# A minibinder for a staphylococcal DeoR-like sensor domain

Our target is a Staphylococcus protein containing the C-terminal sensor domain of a DeoR-like transcriptional repressor. The site we will look at takes in helices near the start of the chain, along with strands and loops from its later part.

The target sequence, which may cover just one domain: MSAIKNYLEQIMQQIKKGEIIAFDNHPTAYKIIDYLYETGTKISVISYSTDIIKYVAKYTDFNIILPNGVVNGTYHIIVGPDVVQTFSKYQICYYFAAVPYMIEDALYQSIPEVAELQLTLYNNANDTLIVNRPEFLNTESLSDYMFIGYF

The starting minibinder, 77 residues long: MELLFILVKNKIAEEVIEELEKEFPGVKIRIGIIPLDPSVPFTDDDEVLIKIVYKNVDEVEKFLKDKGFDFEVLDKK

Modelled complex:
Amino acid sequence: MSAIKNYLEQIMQQIKKGEIIAFDNHPTAYKIIDYLYETGTKISVISYSTDIIKYVAKYTDFNIILPNGVVNGTYHIIVGPDVVQTFSKYQICYYFAAVPYMIEDALYQSIPEVAELQLTLYNNANDTLIVNRPEFLNTESLSDYMFIGYF
Amino acid sequence: MELLFILVKNKIAEEVIEELEKEFPGVKIRIGIIPLDPSVPFTDDDEVLIKIVYKNVDEVEKFLKDKGFDFEVLDKK
């Protein structure tokens, strides 16, 4: 390393211009978006979160791959079969995932509508990076938790 | 194979990963990103989540302790 840089900035510098990056709605996602914008790394953003889409459209010059669907006003997400089809058309370089629960290396979400979208992003991403501290569960009951991938 | 999930400070994360890869041939490592304050630039005090896959994670944990690294264990299987 020829300059003083923290490890997380080194990871962010691996993201190249023109790559397609997916984000869940989480405070860390906004920090990553701001970093990429301020360092001149113009990306294409894909997300089901209306909050992420609004932020990117308002504060950056990034391209937005906008899914076709219906906005669920409770969760501020875009839902519908066309959303899944949109995510499947693109090769996502990185998915920055907000993961509430883990059992071993399996990732879980408790909100069904969000879980479907997160699993779709996971399946269409080259790599998934966790951006939060998940709660590690025991294996007693999984009926309230939906699988969204592996870490 | 066994799993170990730890948190370390950003400022030591590169060294931790390098020492693990050197000491434990065949170890698999993945990372996650846990900033303390998402409203400011990345800092040395932000946290890195490290997933460690190895045949004996008790040895890995002992090694990290013996080296004097500051880390928190989140889960061990």

Every structure and binding effect here is a model prediction, and experiments might tell a different story.

In the starting complex, the binder's second strand forms a backbone hydrogen bond with target I130. The loop after that strand lies across target P27, K31 and Y35, while the first helix meets target N6, Y7 and L8. The other strands face target E104, D105, R133, F136 and F151.

Each variant is made from the best design so far, which we call the parent sequence, and is compared with it. Residues belong to the binder unless marked as the target's.

## The loop and the sheet beside it

We begin with F42H+D75E, which is predicted to be highly unfavorable for binding. In the loop, F42 lies among target L8, E9, M12, K31 and Y35, whereas histidine keeps only target L8. On the fourth strand, E75 still meets target F136. The smaller, more polar ring is the likelier culprit, although the replacements are not tested separately.

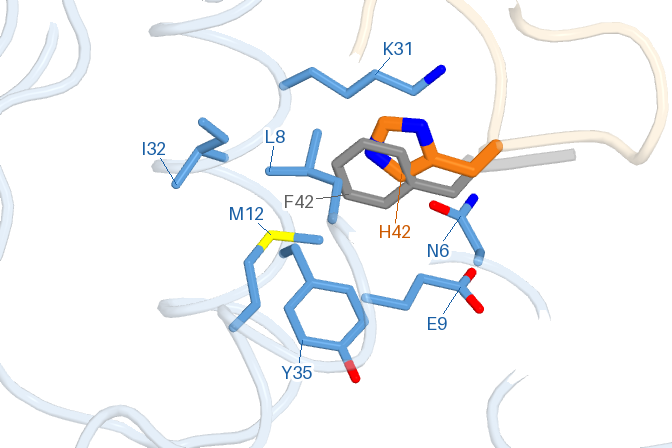
F42H near target L8, M12, K31 and Y35, with the old side chain gray, the new one orange and target residues blue. Each close-up shows one of several predicted models, with close polar atoms joined by dashes; only those that persist from model to model count as bonds in the text.

The F42R+E72D variant is expected to bind far more weakly than the parent sequence. Neither new residue can be placed reliably, so we have no new contacts to inspect. Arginine may suit the largely nonpolar surroundings of F42 poorly, and shortening fourth-strand E72 may compromise its salt bridge to target R133.

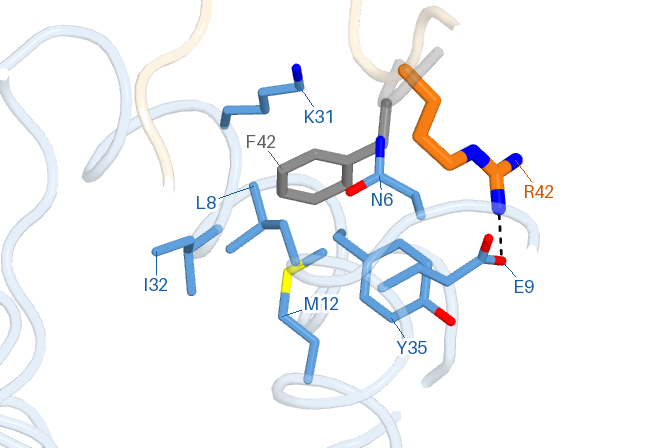
F42R, with target L8, M12, K31 and Y35.

Variant V48A+D75E is modelled as affinity-lowering. On the third strand, V48 rests against target Y7 and L8, while alanine makes no lasting contact. Helix residue N10 also loses hydrogen bonds. Since E75 stays against target F136, the lost valine packing seems the better explanation.

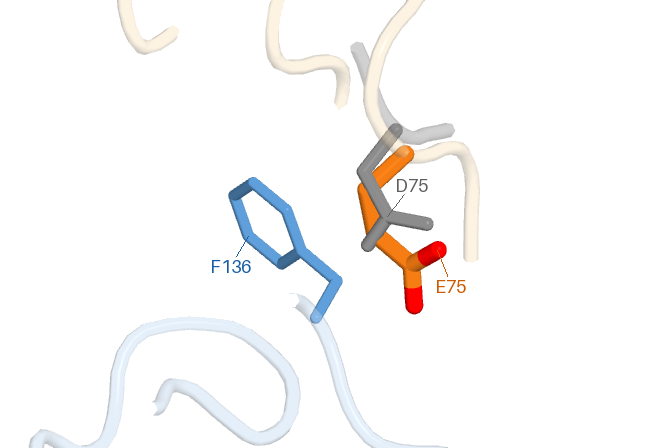
D75E beside target F136.

F5L+I33Y+L49A is computed to be strongly unfavorable for binding. Leucine on the first strand gives up the contacts F5 has with target M102, E104 and F136. On the second, Y33 keeps the backbone bond and adds target I4, while on the third, A49 trades target I130 for target F151. The whole binder moves, making the cause hard to assign. Our parent sequence is still the starting design.

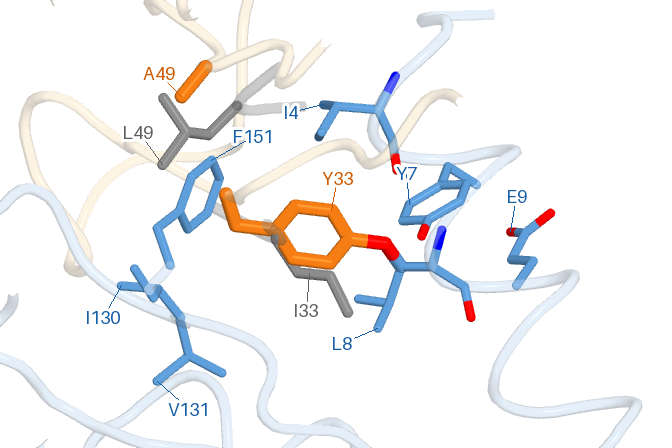
I33Y+L49A, with target I4, L8, I130 and F151.

The P35L+P38F variant is expected to bind more strongly than the parent sequence, and we carry it forward. Both loop positions keep their partners: target T28 and K31 for L35, and target P27 for F38. The contacts alone therefore do not explain the gain. Larger hydrophobic side chains may cover this helix better, or removing the prolines may let the loop settle more comfortably.

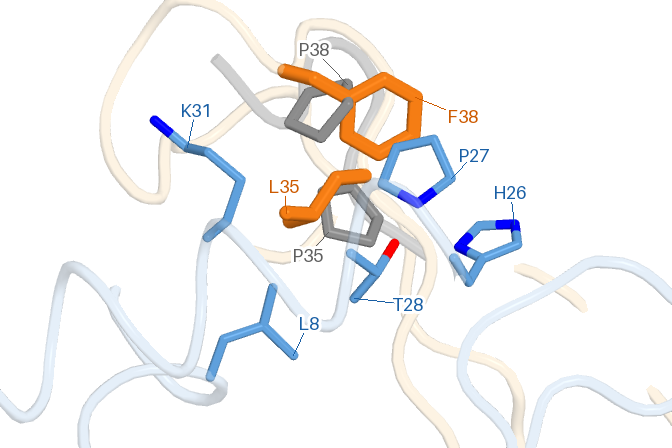
P35L+P38F, with target H26, P27, T28 and K31.

## The second strand and its surroundings

Variant N10F+R30P+L49I is predicted to be sharply affinity-lowering. In the helix, F10 loses asparagine's hydrogen bonds to target N6, Y7 and L8. On the second strand, P30 loses the salt bridge to target D127, and on the third, I49 only grazes target P134 and F151. The binder repositions, and I33 loses its backbone bond to target I130. Proline, with no amide hydrogen and a constrained backbone, plausibly disrupts the strand.

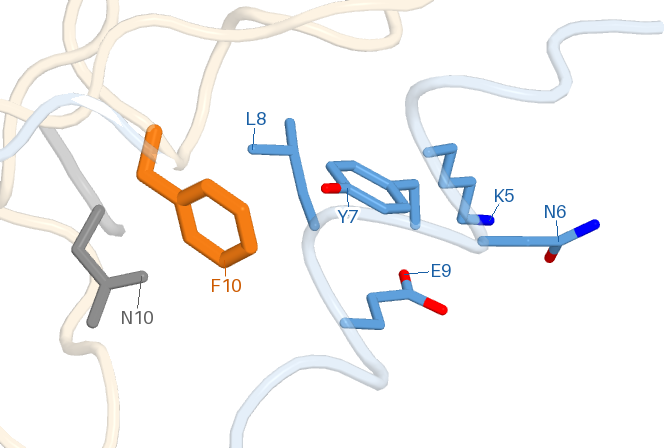
N10F, with target N6, Y7 and L8.

L3T+F38R is modelled as unfavorable for binding. First-strand L3 leans on target E104 and D105, but the shorter threonine finds no regular partner. R38 still touches target P27, though a charged side chain may cover a proline ring less well than an aromatic one. Either replacement could be responsible.

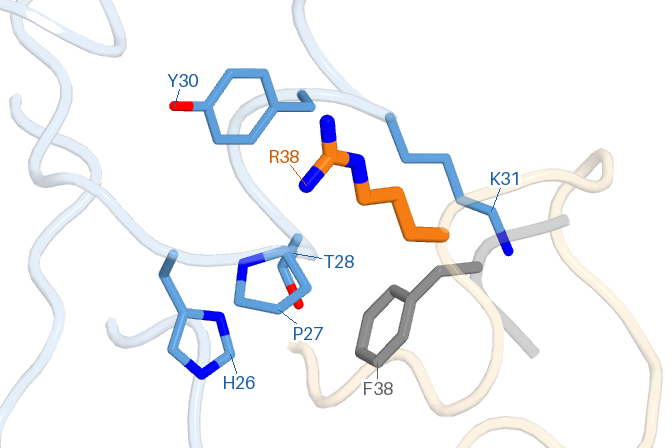
F38R, with target H26, P27 and T28.

For I34N+K77N, we expect stronger binding than the parent sequence, so both replacements go forward. At the end of the second strand, N34 stays against target N132 and R133 and adds a hydrogen bond to the latter's backbone, which an isoleucine side chain cannot make. Its neighbor I33 gains target T28 and V131. Fourth-strand N77 simply keeps touching target E104, so the new bond is an attractive explanation, though an unproven one.

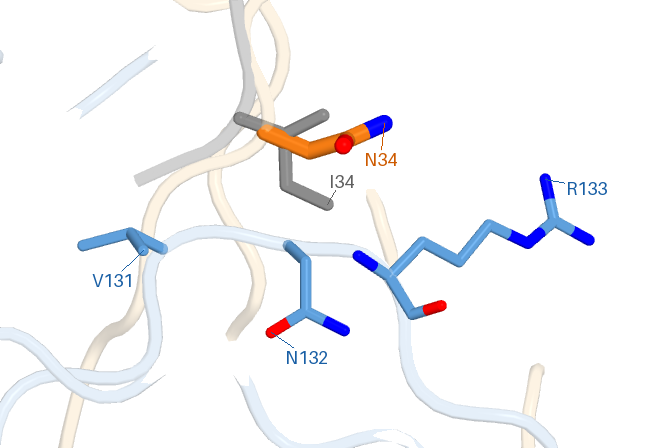
I34N, with target V131, N132 and R133.

Variant I33K+F38R is computed to lower affinity greatly. K33 preserves backbone pairing but loses isoleucine's packing against target T28 and V131. R38 leaves target T28 and K31, keeps target P27, and reaches target Y30 and Y55, hydrogen-bonding to the last. Apparently, new polar contacts do not repay the cost of putting charges where hydrophobic side chains fit.

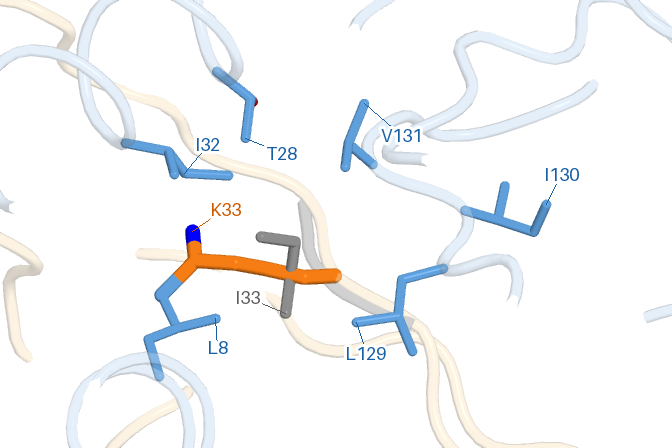
I33K, with target L8, T28, I130 and V131.

## The terminal strands and the loop

L36K+V40G+N77R is predicted to be favorable for binding and becomes the parent sequence. At the chain's end, R77 forms a salt bridge with target E104 and a hydrogen bond to the backbone of target L137, interactions suited to arginine's reach and charge. In the loop, V40 only brushes target K31, whereas G40 and its neighbor P41 bond to it through their backbones, perhaps helped by glycine's flexibility. Position 36 has no consistent partner before or after. Both regions may contribute.

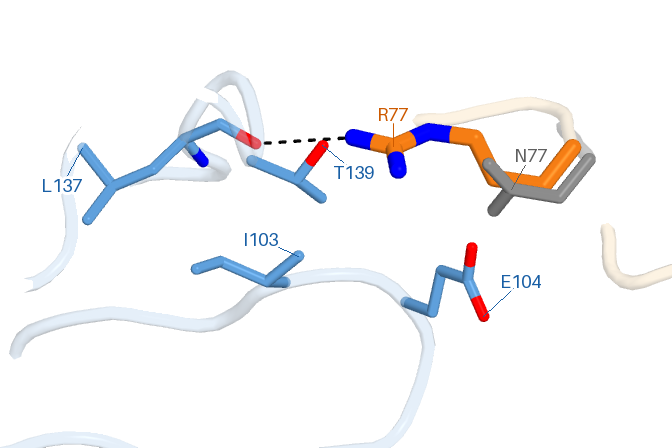
N77R, with target E104 and L137.

The L3Y+F5N variant is expected to show weaker binding than the parent sequence. Y3 maintains the first strand's contacts with target E104 and D105, but N5 retains only target F136, losing target M102, E104 and D105. The binder also shifts. As with leucine earlier, a smaller residue at position 5 seems unable to span the surface that phenylalanine covers.

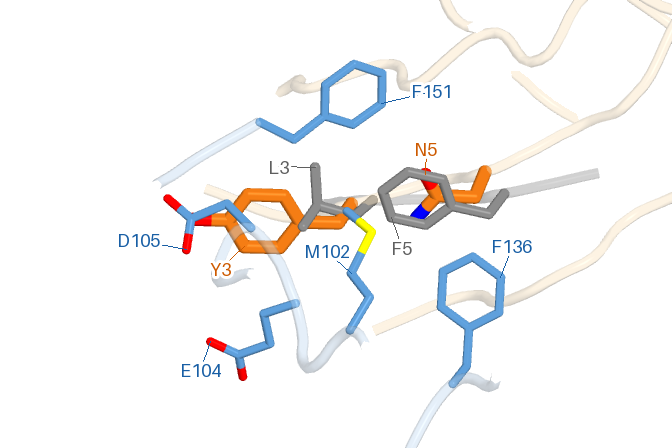
L3Y+F5N, with target M102, E104, D105 and F136.

Variant F38V+F42W is modelled as severely affinity-lowering. In the loop, V38 holds on to target P27 but loses target H26 and T28. W42 keeps target L8 and K31 but loses target I4 and Y35. Notice that one side chain shrinks and the other grows, yet both lose contact, which suggests that shape matters as well as hydrophobicity.

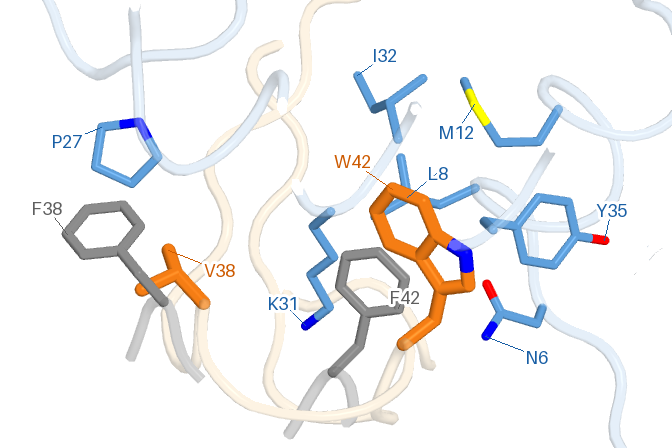
F38V+F42W, with target L8, P27, K31 and Y35.

## Charged positions and their neighbors

R30Y+D75H is computed to be roughly neutral for binding, and the parent sequence stays. Y30 remains against target F151 but gives up arginine's salt bridge to target D127 and its hydrogen bond to the backbone of target T128. H75 touches target F136, as aspartate does. That salt bridge may be dispensable, perhaps because water competes for the charges, although compensation elsewhere is possible.

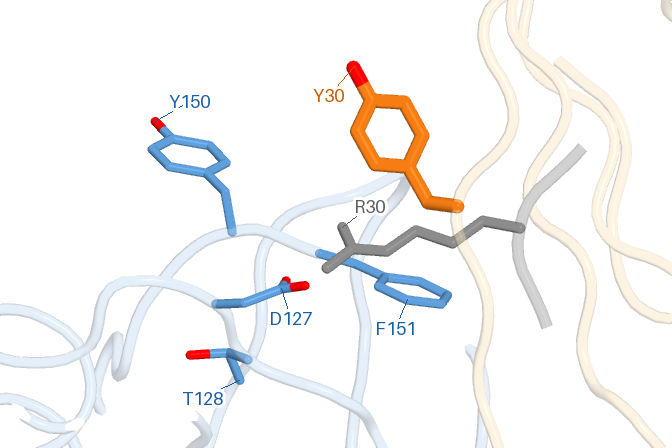
R30Y, with target D127, T128 and F151.

With L35Y+E72W, we expect much weaker binding than the parent sequence. The loop's new tyrosine exchanges target T28 for target P27 and hydrogen-bonds to target K31, but D37 loses its backbone bond to that lysine. Tryptophan at position 72 removes the salt bridge to target R133 and offers no stable contact in return. Either disturbance could be costly.

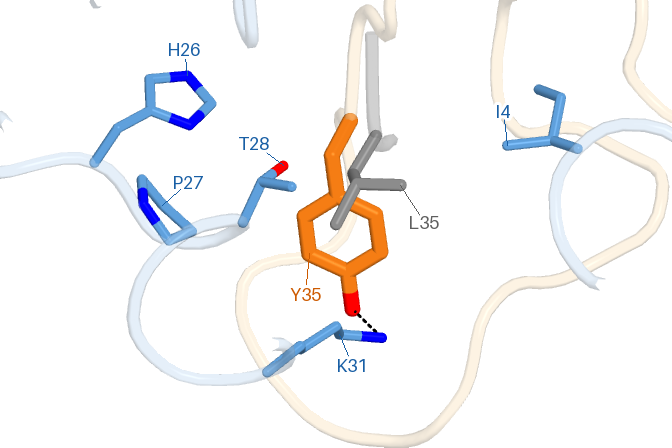
L35Y, with target P27, T28 and K31.

Variant R30Q+I31Y+D46E is predicted to be strongly affinity-lowering. Q30 loses the bonds to target D127 and T128. Next door, Y31 keeps target Y7 and adds target I11, while E46 in the loop gains a salt bridge to target K31. These contacts do not explain so large a drop, especially as R30Y sheds the same bonds in a neutral variant.

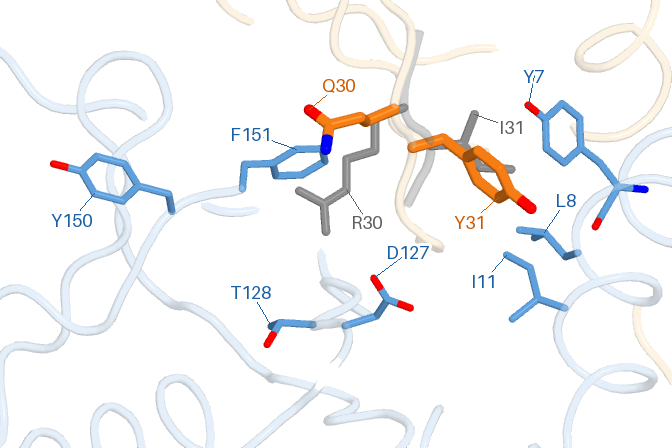
R30Q+I31Y, with target Y7, I11, D127 and F151.

E14D+K51A is modelled as unfavorable for binding. In the helix, D14 meets target Y7 instead of touching target A3 and hydrogen-bonding to target N6. On the third strand, A51 still touches target F151, but loses lysine's bond to that residue's backbone and its salt bridge to target D105. Both positions may need a long polar side chain.

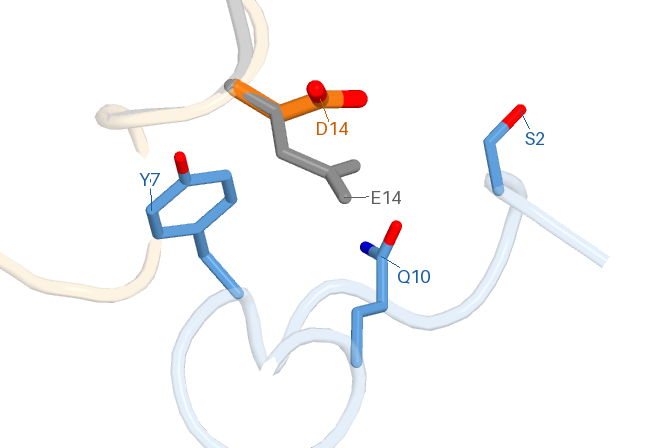
E14D, with the old binder laid onto the new pose and target S2, Y7 and Q10 drawn.

The G32L+F38L+F42V variant is expected to bind far less strongly than the parent sequence. On the second strand, L32 rests against target I130 and F151, which glycine hardly reaches. In the loop, however, L38 keeps only target P27, and V42 only target I4. Losing the aromatic rings probably outweighs the added contact, though leucine could also crowd the strand.

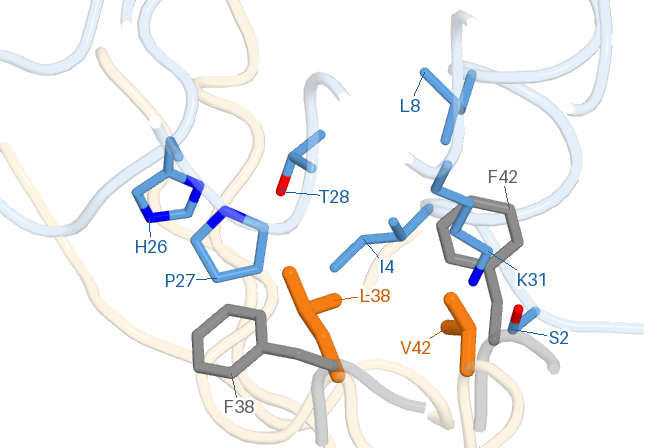
F38L+F42V, with target I4, L8, H26, P27 and K31.

## The interface as a whole

The best design is the parent sequence we now hold. It differs from the start by I34N+P35L+L36K+P38F+V40G+K77R, its predicted binding is far better, and its interface is modelled with confidence.

The final sequence: MELLFILVKNKIAEEVIEELEKEFPGVKIRIGINLKDFSGPFTDDDEVLIKIVYKNVDEVEKFLKDKGFDFEVLDKR

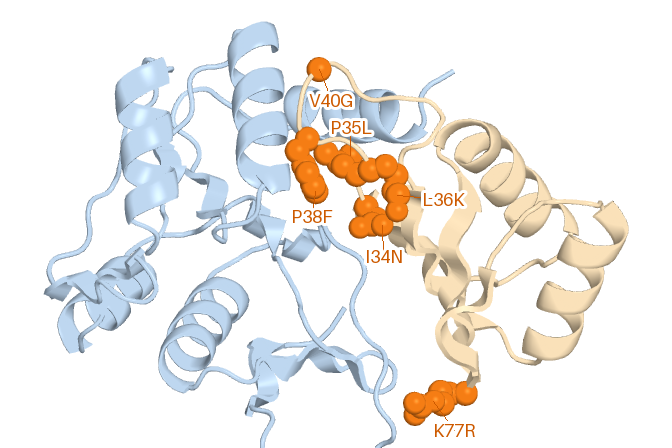
The final complex, with the target pale blue, the binder pale orange and side chains that differ from the start as orange spheres.

So what does this target want? Because replacements always come in groups, preferences at single positions remain inferences. At the center, the predictions favor a strand whose backbone pairs with target I130 and N132. They favor hydrophobic isoleucine at position 33, followed by an asparagine that can bond to the backbone of target R133.

In the loop, they favor leucine at 35, phenylalanine at 38 over target H26, P27 and T28, and phenylalanine at 42 among target I4, L8, K31 and Y35. Glycine at 40 suits a backbone that hydrogen-bonds to target K31.

Across the sheet, they favor phenylalanine at 5 against target M102 and F136, with complementary charges nearby: K51 for target D105, E72 for target R133 and R77 for target E104. The helix keeps polar N10 and E14 for hydrogen bonding. Positions 30 and 75 tolerate tyrosine and histidine together, though other replacements there appear only in variants predicted to be weaker.

The predictions argue against proline at 30, positive charge at 33 or 38, smaller side chains at 3, 5, 38, 48 or 51, and every alternative tried at 42. Above all, they favor adding polar bonds while leaving the aromatic contacts and the strand pairing intact.